The starting design is a 92-residue minibinder aimed at a polymerase nucleotidyl transferase domain-containing protein from Bacteroidota.

Target sequence: MHLIQEKASGIKALCEKHKVKRLYAFGSVLTTCFNEESDVDFLVDFRKNEIPNFGANYFNFIFALEDLLGRKIDLIERAAIQNPYFKEHVEESKLLIYEFED

Starting binder: MVKMHYVTFKVPKSKAEAYKKEFEENGISVPFVESDEEVEELAGEDEWLPYFVVDEDGNLILRVRVPSSYSREEVLRIMEVVLRIYDLLKSQ

Predicted starting complex, target first:
Amino acid sequence: MHLIQEKASGIKALCEKHKVKRLYAFGSVLTTCFNEESDVDFLVDFRKNEIPNFGANYFNFIFALEDLLGRKIDLIERAAIQNPYFKEHVEESKLLIYEFED
Amino acid sequence: MVKMHYVTFKVPKSKAEAYKKEFEENGISVPFVESDEEVEELAGEDEWLPYFVVDEDGNLILRVRVPSSYSREEVLRIMEVVLRIYDLLKSQ
Repeated sequence: MHLIQEKASGIKALCEKHKVKRLYAFGSVLTTCFNEESDVDFLVDFRKNEIPNFGANYFNFIFALEDLLGRKIDLIERAAIQNPYFKEHVEESKLLIYEFED
Repeated sequence: MVKMHYVTFKVPKSKAEAYKKEFEENGISVPFVESDEEVEELAGEDEWLPYFVVDEDGNLILRVRVPSSYSREEVLRIMEVVLRIYDLLKSQ
């Protein structure tokens, strides 16, 4: 959690640049188990209708977050989750980091 | 363990064969699977793969599976090919 708080302004700027609707953190980053080897897990909703090259936008967002946070990023688009058990687990444990207004 | 990134496109069922054909003309096989788990049997941890699957709502999905081990340049080259085909068929 501290890493997200320390980089909050940068995360917000990247979310605005990459047309993010909502960004959530989940997994170890929210816990005391988070360490120097931990990846950072995000769940994302994009404003897809505003993104002409979605595939490039998706990966460029990952790369930018990696550069900002100094960590490997696991970015999961909510629409892409197929496993209902995993989906429920993530939805119950997630924390909202950014939400686009309007 | 090698993590995978997934990019998802909704496509009309009526265009499924056209997508498959365009990918094949670019040297890319696009299998149909019943679930994302079946893809693990078709591609190794170091292989990217586009595939078709039907989601729980009955929509046809083109999903692109890319290992996190790929370089940024490789990922963007893959996405350039995928999006060229997607844009071509979307405009029809």

Every structure and every effect on binding described here is a computed estimate, and none has been measured.

The binder lays its first strand and third helix against a helical stretch of the target. From the strand, His5 and Val7 meet a patch formed by target Phe54, Tyr58, Phe59 and Ile62. From the helix, Val75, Leu76, Met79 and Leu83 follow the target from Phe63 back to Asn53. Charged pairs flank this surface: binder Arg72 with target Glu66 and Asp67, and binder Lys3 with target Asp39. Each variant is made from the best design so far and compared with it.

Is R72F, in the binder's third helix, good or bad for binding? Bad, according to the prediction. The arginine lies against target Phe63, hydrogen-bonds to its backbone and forms salt bridges with target Glu66 and Asp67. Phenylalanine could offer the packing but none of the polar bonds, which may be why the variant cannot be placed reliably on the target.

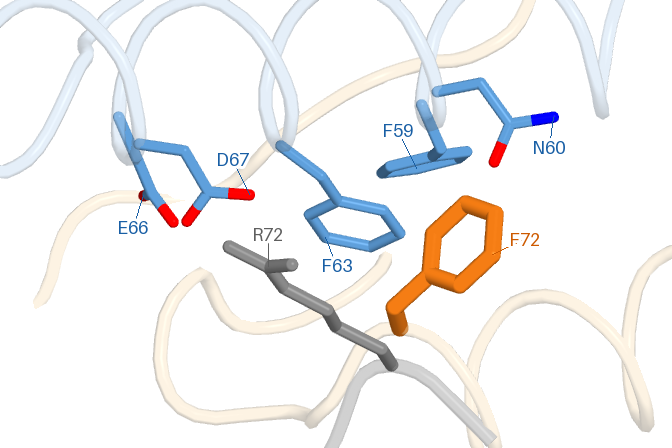
R72F overlaid on the earlier design's pose, with the old side chain in gray, the new one in orange and target residues, including Phe63, Glu66 and Asp67, in blue. These views use one predicted model apiece and draw its polar contacts as dashes; the text counts only contacts that most of the models share.

Can you tell whether V7F, in the binder's first strand, damages the interface? Yes, predicted binding suffers. Valine nestles among target Phe54, Tyr58 and Phe59, while the phenylalanine variant has no dependable binding position. An aromatic patch does not always welcome another ring, and this one probably leaves room for only a small side chain.

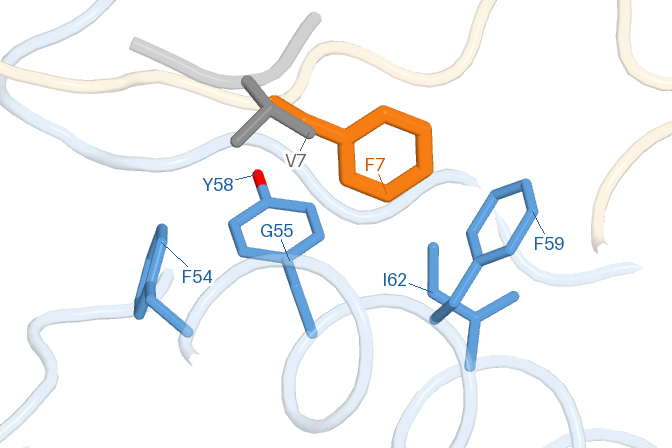
V7F with target Phe54, Tyr58 and Phe59.

Does H5I, on the same strand, reduce the binder's affinity for the target? Yes, it is predicted to. Histidine rests on target Phe59 and Ile62, and with isoleucine the arrangement of the complex becomes uncertain. Perhaps a flat ring fits here better than a branched chain, even a more hydrophobic one.

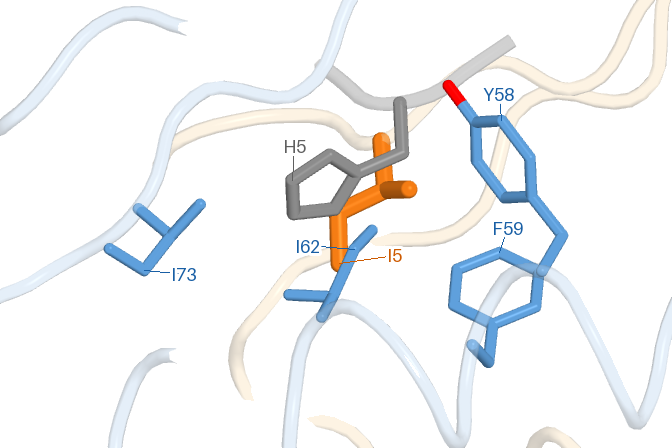
H5I beside target Tyr58, Phe59 and Ile62.

Good or bad for binding: T8N, also in the first strand? Good, as modelled. Threonine only grazes target Lys48, Glu77 and Ala80. Asparagine hydrogen-bonds to target Glu77 and makes a backbone hydrogen bond to target Lys48, plausibly because its amide reaches farther than the threonine hydroxyl. Elsewhere, binder Glu56 gains a salt bridge with target Lys87. T8N is carried forward.

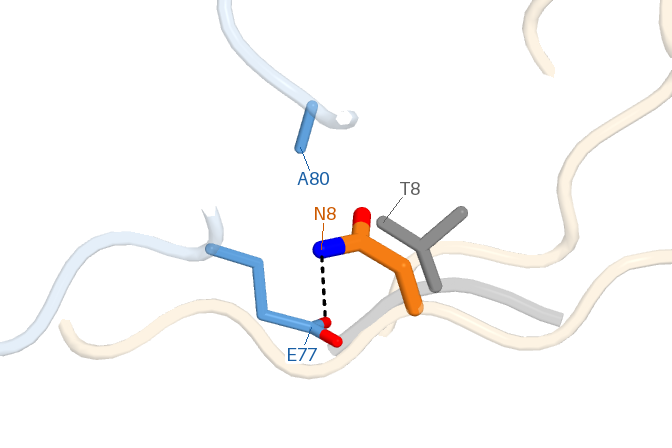
T8N with target Glu77 and Ala80.

Would you say that L76V, in the third helix, damages the interface? Yes, binding is expected to suffer. Leucine sits against target Ala56, and the valine variant yields no trustworthy placement. Valine is shorter and less comfortable in a helix, so lost reach and a less stable helix are both possible causes.

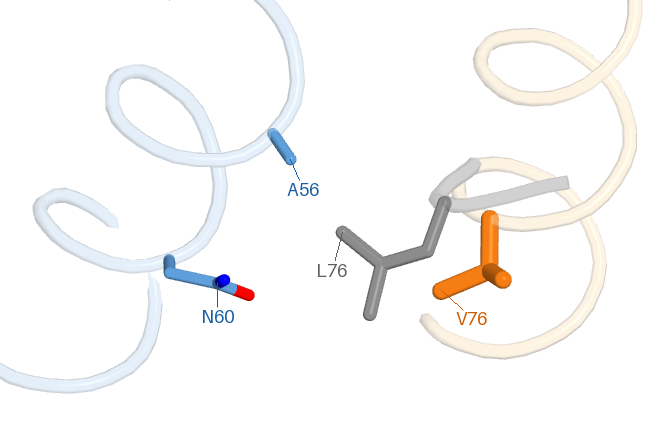
L76V near target Ala56 and Asn60.

Does L76V/E80F, a pair within that helix, reduce affinity? Yes, predicted affinity falls sharply. Before the change, binder Leu76 contacts target Ala56 and binder Glu80 just brushes target Asn53. Afterward, the binder's position is too uncertain to read contacts from. Since L76V alone does less harm, the phenylalanine seems to add to the damage, at least alongside the valine.

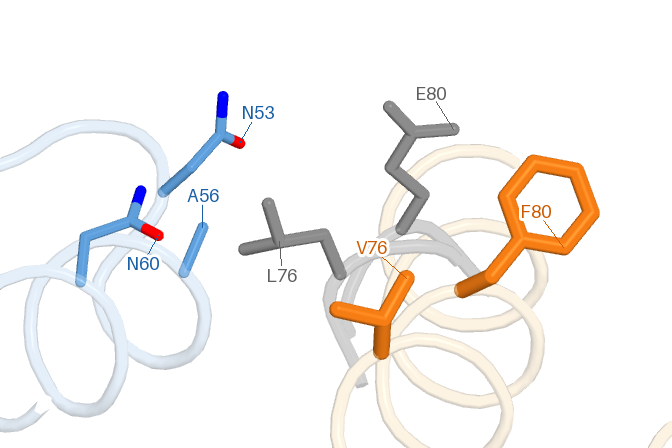
L76V/E80F with target Asn53, Ala56 and Asn60.

Is E56D, in a binder loop, good or bad for binding? Neither, by the prediction. Glutamate forms a salt bridge with target Lys87, whereas the shorter aspartate only skims target Ile81, Gln82 and Lys87. That bridge apparently contributes little, as is common for charged pairs open to water. The best design so far keeps Glu56.

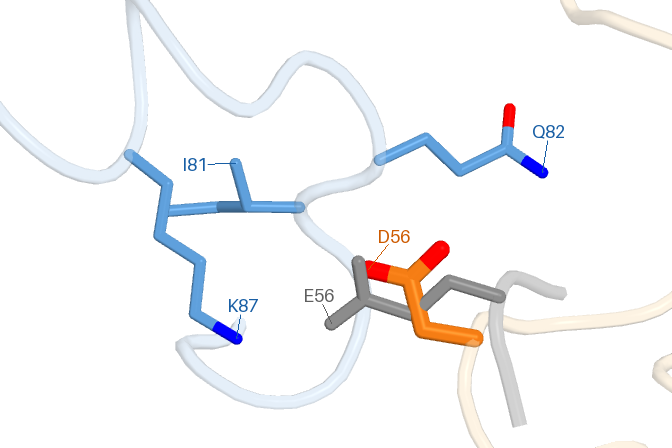
E56D near target Ile81, Gln82 and Lys87.

Can you tell whether V54L/M79R, in the second strand and third helix, damages the interface? Yes, modelled binding suffers badly. Binder Val54 hardly reaches target Gln82, but binder Met79 covers target Gly55 and Phe59. The variant has no credible docked arrangement. Forcing a charge onto that nonpolar surface is the likelier cause, although neither mutation is tested alone.

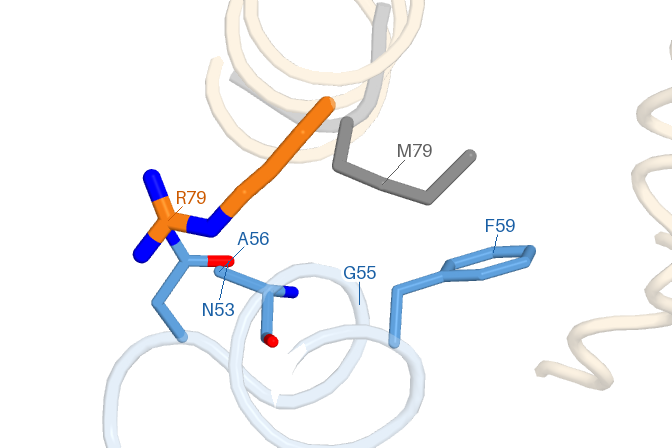
M79R overlaid on the earlier design's pose, with target Gly55, Ala56 and Phe59.

Does R72I reduce the binder's affinity? Yes, and the predicted loss is large. Isoleucine has neither the charge that pairs binder Arg72 with target Glu66 and Asp67 nor a side-chain donor for the backbone of target Phe63. The placement again becomes unreliable, suggesting that hydrophobic contact alone cannot do this job.

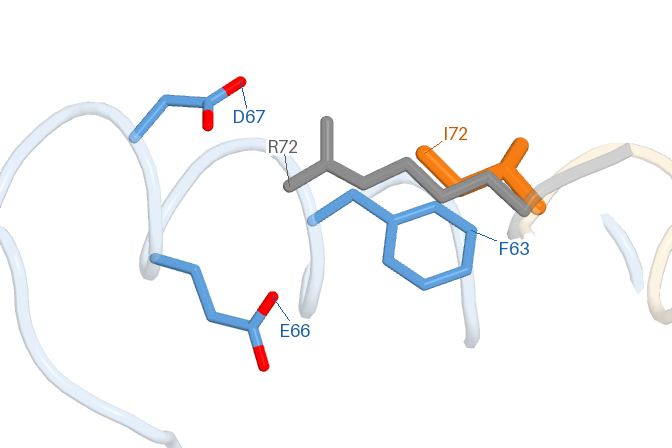
R72I overlaid on the earlier design's pose, with target Phe63, Glu66 and Asp67.

Good or bad for binding: R72N, a polar side chain at the same position? Very bad, as computed, and no clear binding mode emerges. Asparagine can donate hydrogen bonds, but it is short and neutral. Taken together, the replacements suggest that arginine needs both its length, to lie along target Phe63, and its charge, to engage the two acids.

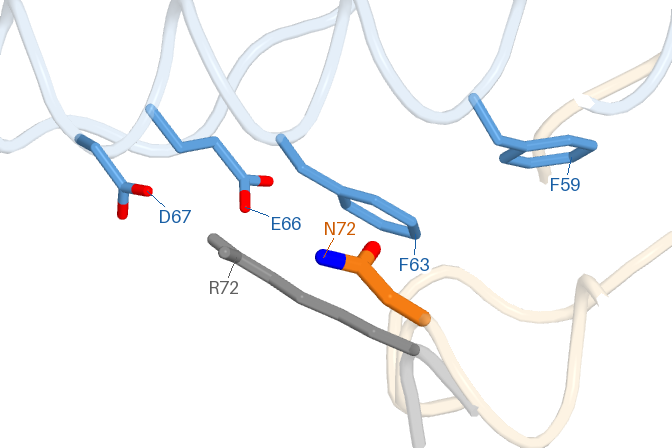
R72N overlaid on the earlier design's pose, with target Phe59, Phe63, Glu66 and Asp67.

Would you expect V75F/E80T, both in the third helix, to damage the interface? Yes, predicted binding suffers severely. Binder Val75 fits against target Phe59 and Phe63, while binder Glu80 has only a glancing contact with target Asn53. Where the variant sits is unresolved. A rigid ring may crowd the target's two phenylalanines, but the threonine could also unsettle the helix, so the blame cannot be assigned.

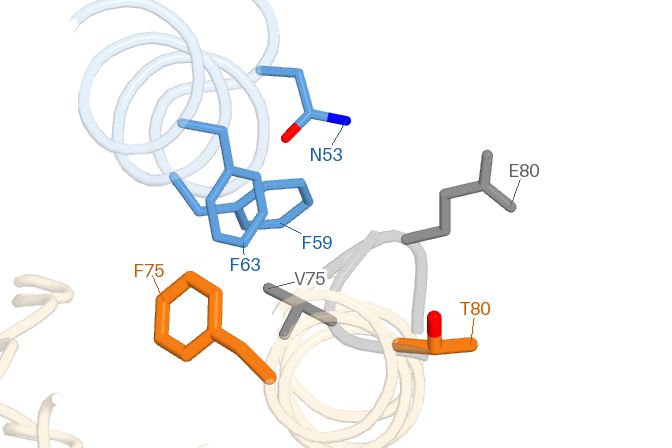
V75F/E80T with target Asn53, Phe59 and Phe63.

Does M79S, in the same helix, reduce affinity? Yes, the computed affinity drops. Methionine spans target Gly55 and Phe59, and serine reaches only Gly55. Binder Asn8 picks up a contact with target Ala80, but this evidently does not compensate. The likely cost is the loss of nonpolar cover over the target's Phe59 ring.

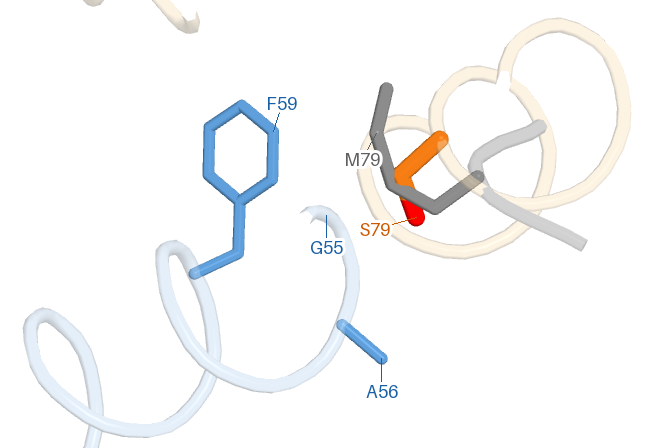
M79S beside target Gly55, Ala56 and Phe59.

Is V75M/D87E, again in the third helix, good or bad for binding? Good, and by a wide predicted margin. Methionine touches the same target residues as valine, Phe59 and Phe63, but its longer, flexible chain may fit them more closely. Binder Asp87 has no consistent target contact, and glutamate there just reaches target Pro52. The methionine is the more tempting explanation, yet no variant separates the two. Both mutations join T8N in the best design so far.

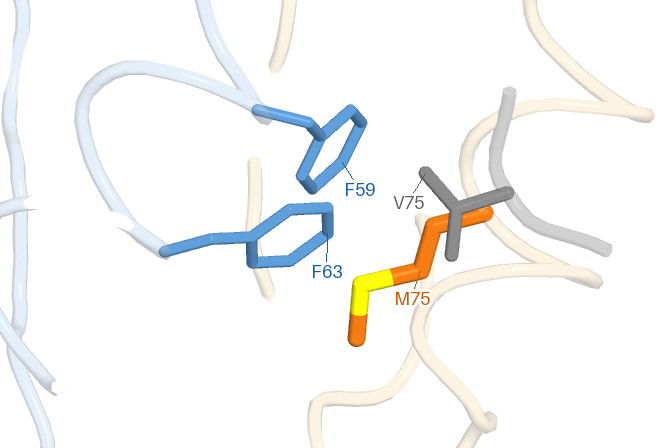
V75M with target Phe59 and Phe63.

Can you tell whether N8M, back in the first strand, damages the interface? Yes, binding is predicted to weaken. Methionine keeps the backbone hydrogen bond to target Lys48 and leans on target Ala79 and Ala80, but gives up the hydrogen bond to target Glu77. Neighbouring contacts present in the best design so far also go: binder Tyr6 loses its backbone hydrogen bond to target Tyr58, and binder Phe9 leaves target Phe54. Asparagine may therefore help to seat the whole strand.

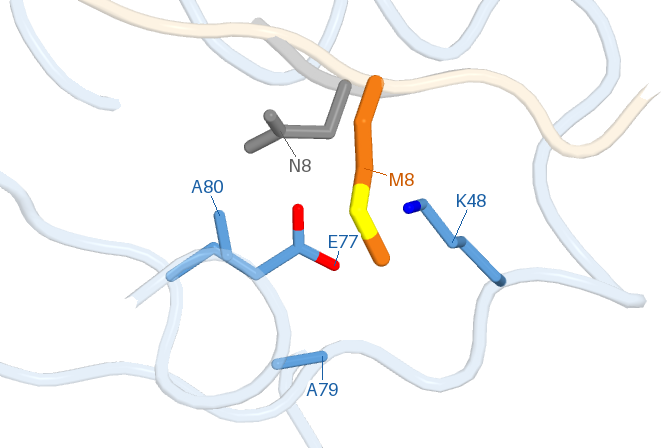
N8M with target Lys48, Glu77, Ala79 and Ala80.

Does L83D, in the third helix, reduce affinity? No, it raises the predicted affinity. Leucine simply rests against target Asn53. Aspartate keeps that contact, adds one with target Gly55 and hydrogen-bonds to the backbone of target Gly55 and Ala56. These residues lie at the start of a helix, where backbone NH groups lack their usual partners, so the carboxylate probably acts as a cap. A hydrogen bond from binder Arg63 to the backbone of target Ala80 is lost, but the balance is favorable and L83D is kept.

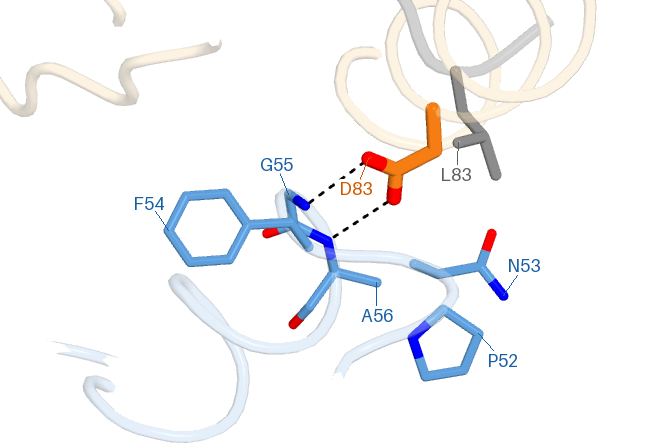
L83D with target Asn53, Gly55 and Ala56.

Good or bad for binding: L76F/D83Y, along the same helix? Very bad, in the prediction. Binder Leu76 by now contacts target Ala56 and Phe63, and phenylalanine extends this to target Phe59 and Asn60. Tyrosine lies against target Pro52 and Asn53 but lacks the aspartate's bonds to the target backbone. Binder Arg72 also loses its hydrogen bond to the backbone of target Phe63. Broader packing seems a poor trade for these bonds, though either mutation could be responsible.

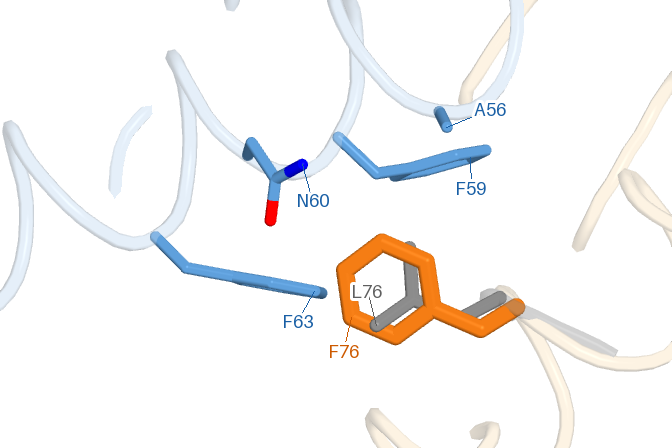
L76F with target Ala56, Phe59, Asn60 and Phe63.

Would you say that V53S, in the binder's second strand, damages the interface? No, binding is expected to hold about level. Valine and serine alike make only faint contact with target Gln82, so there is presumably little to gain or lose. The mutation is not carried forward.

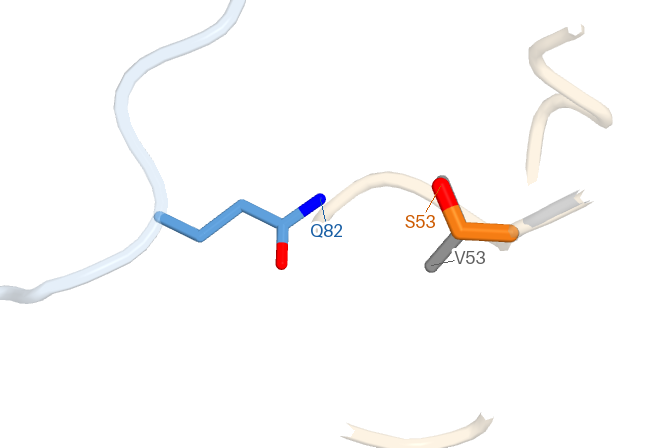
V53S beside target Gln82.

The best design overall is T8N/V75M/L83D/D87E, which has a confidently modelled interface and is predicted to bind far better than the start.

Final binder: MVKMHYVNFKVPKSKAEAYKKEFEENGISVPFVESDEEVEELAGEDEWLPYFVVDEDGNLILRVRVPSSYSREEMLRIMEVVDRIYELLKSQ

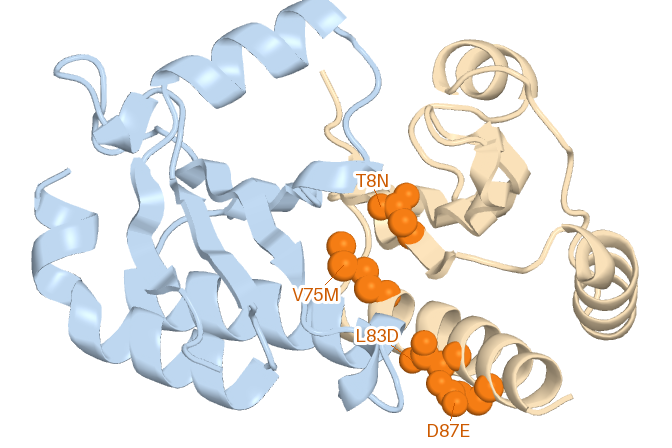
The whole final complex, with the target in pale blue, the binder in pale orange and the side chains that differ from the start as orange spheres.

What, then, does this target want from a binder? At the center, the predictions favor closely fitted, largely nonpolar cover for target Phe54, Tyr58, Phe59 and Phe63. The binder supplies it with a flat His5 and a small Val7 on its first strand, and with Met75, Leu76 and Met79 on its third helix, although the benefit of Met75 is seen only together with Glu87.

Around that center, the predictions favor specific polar partners. Binder position 72 calls for a long, positive arginine facing target Glu66 and Asp67. Position 8 suits an asparagine that bonds to target Glu77, and position 83 an aspartate that meets the target backbone at Gly55 and Ala56. Binder positions 53 and 56 tolerate the mutations tried.

The predictions argue against replacing binder Arg72, shortening Leu76 or Met79 and, less certainly, putting a charge at position 79. They also discourage answering the target's rings with more rings, since every variant that introduces phenylalanine or tyrosine, alone or with another mutation, is predicted to bind worse.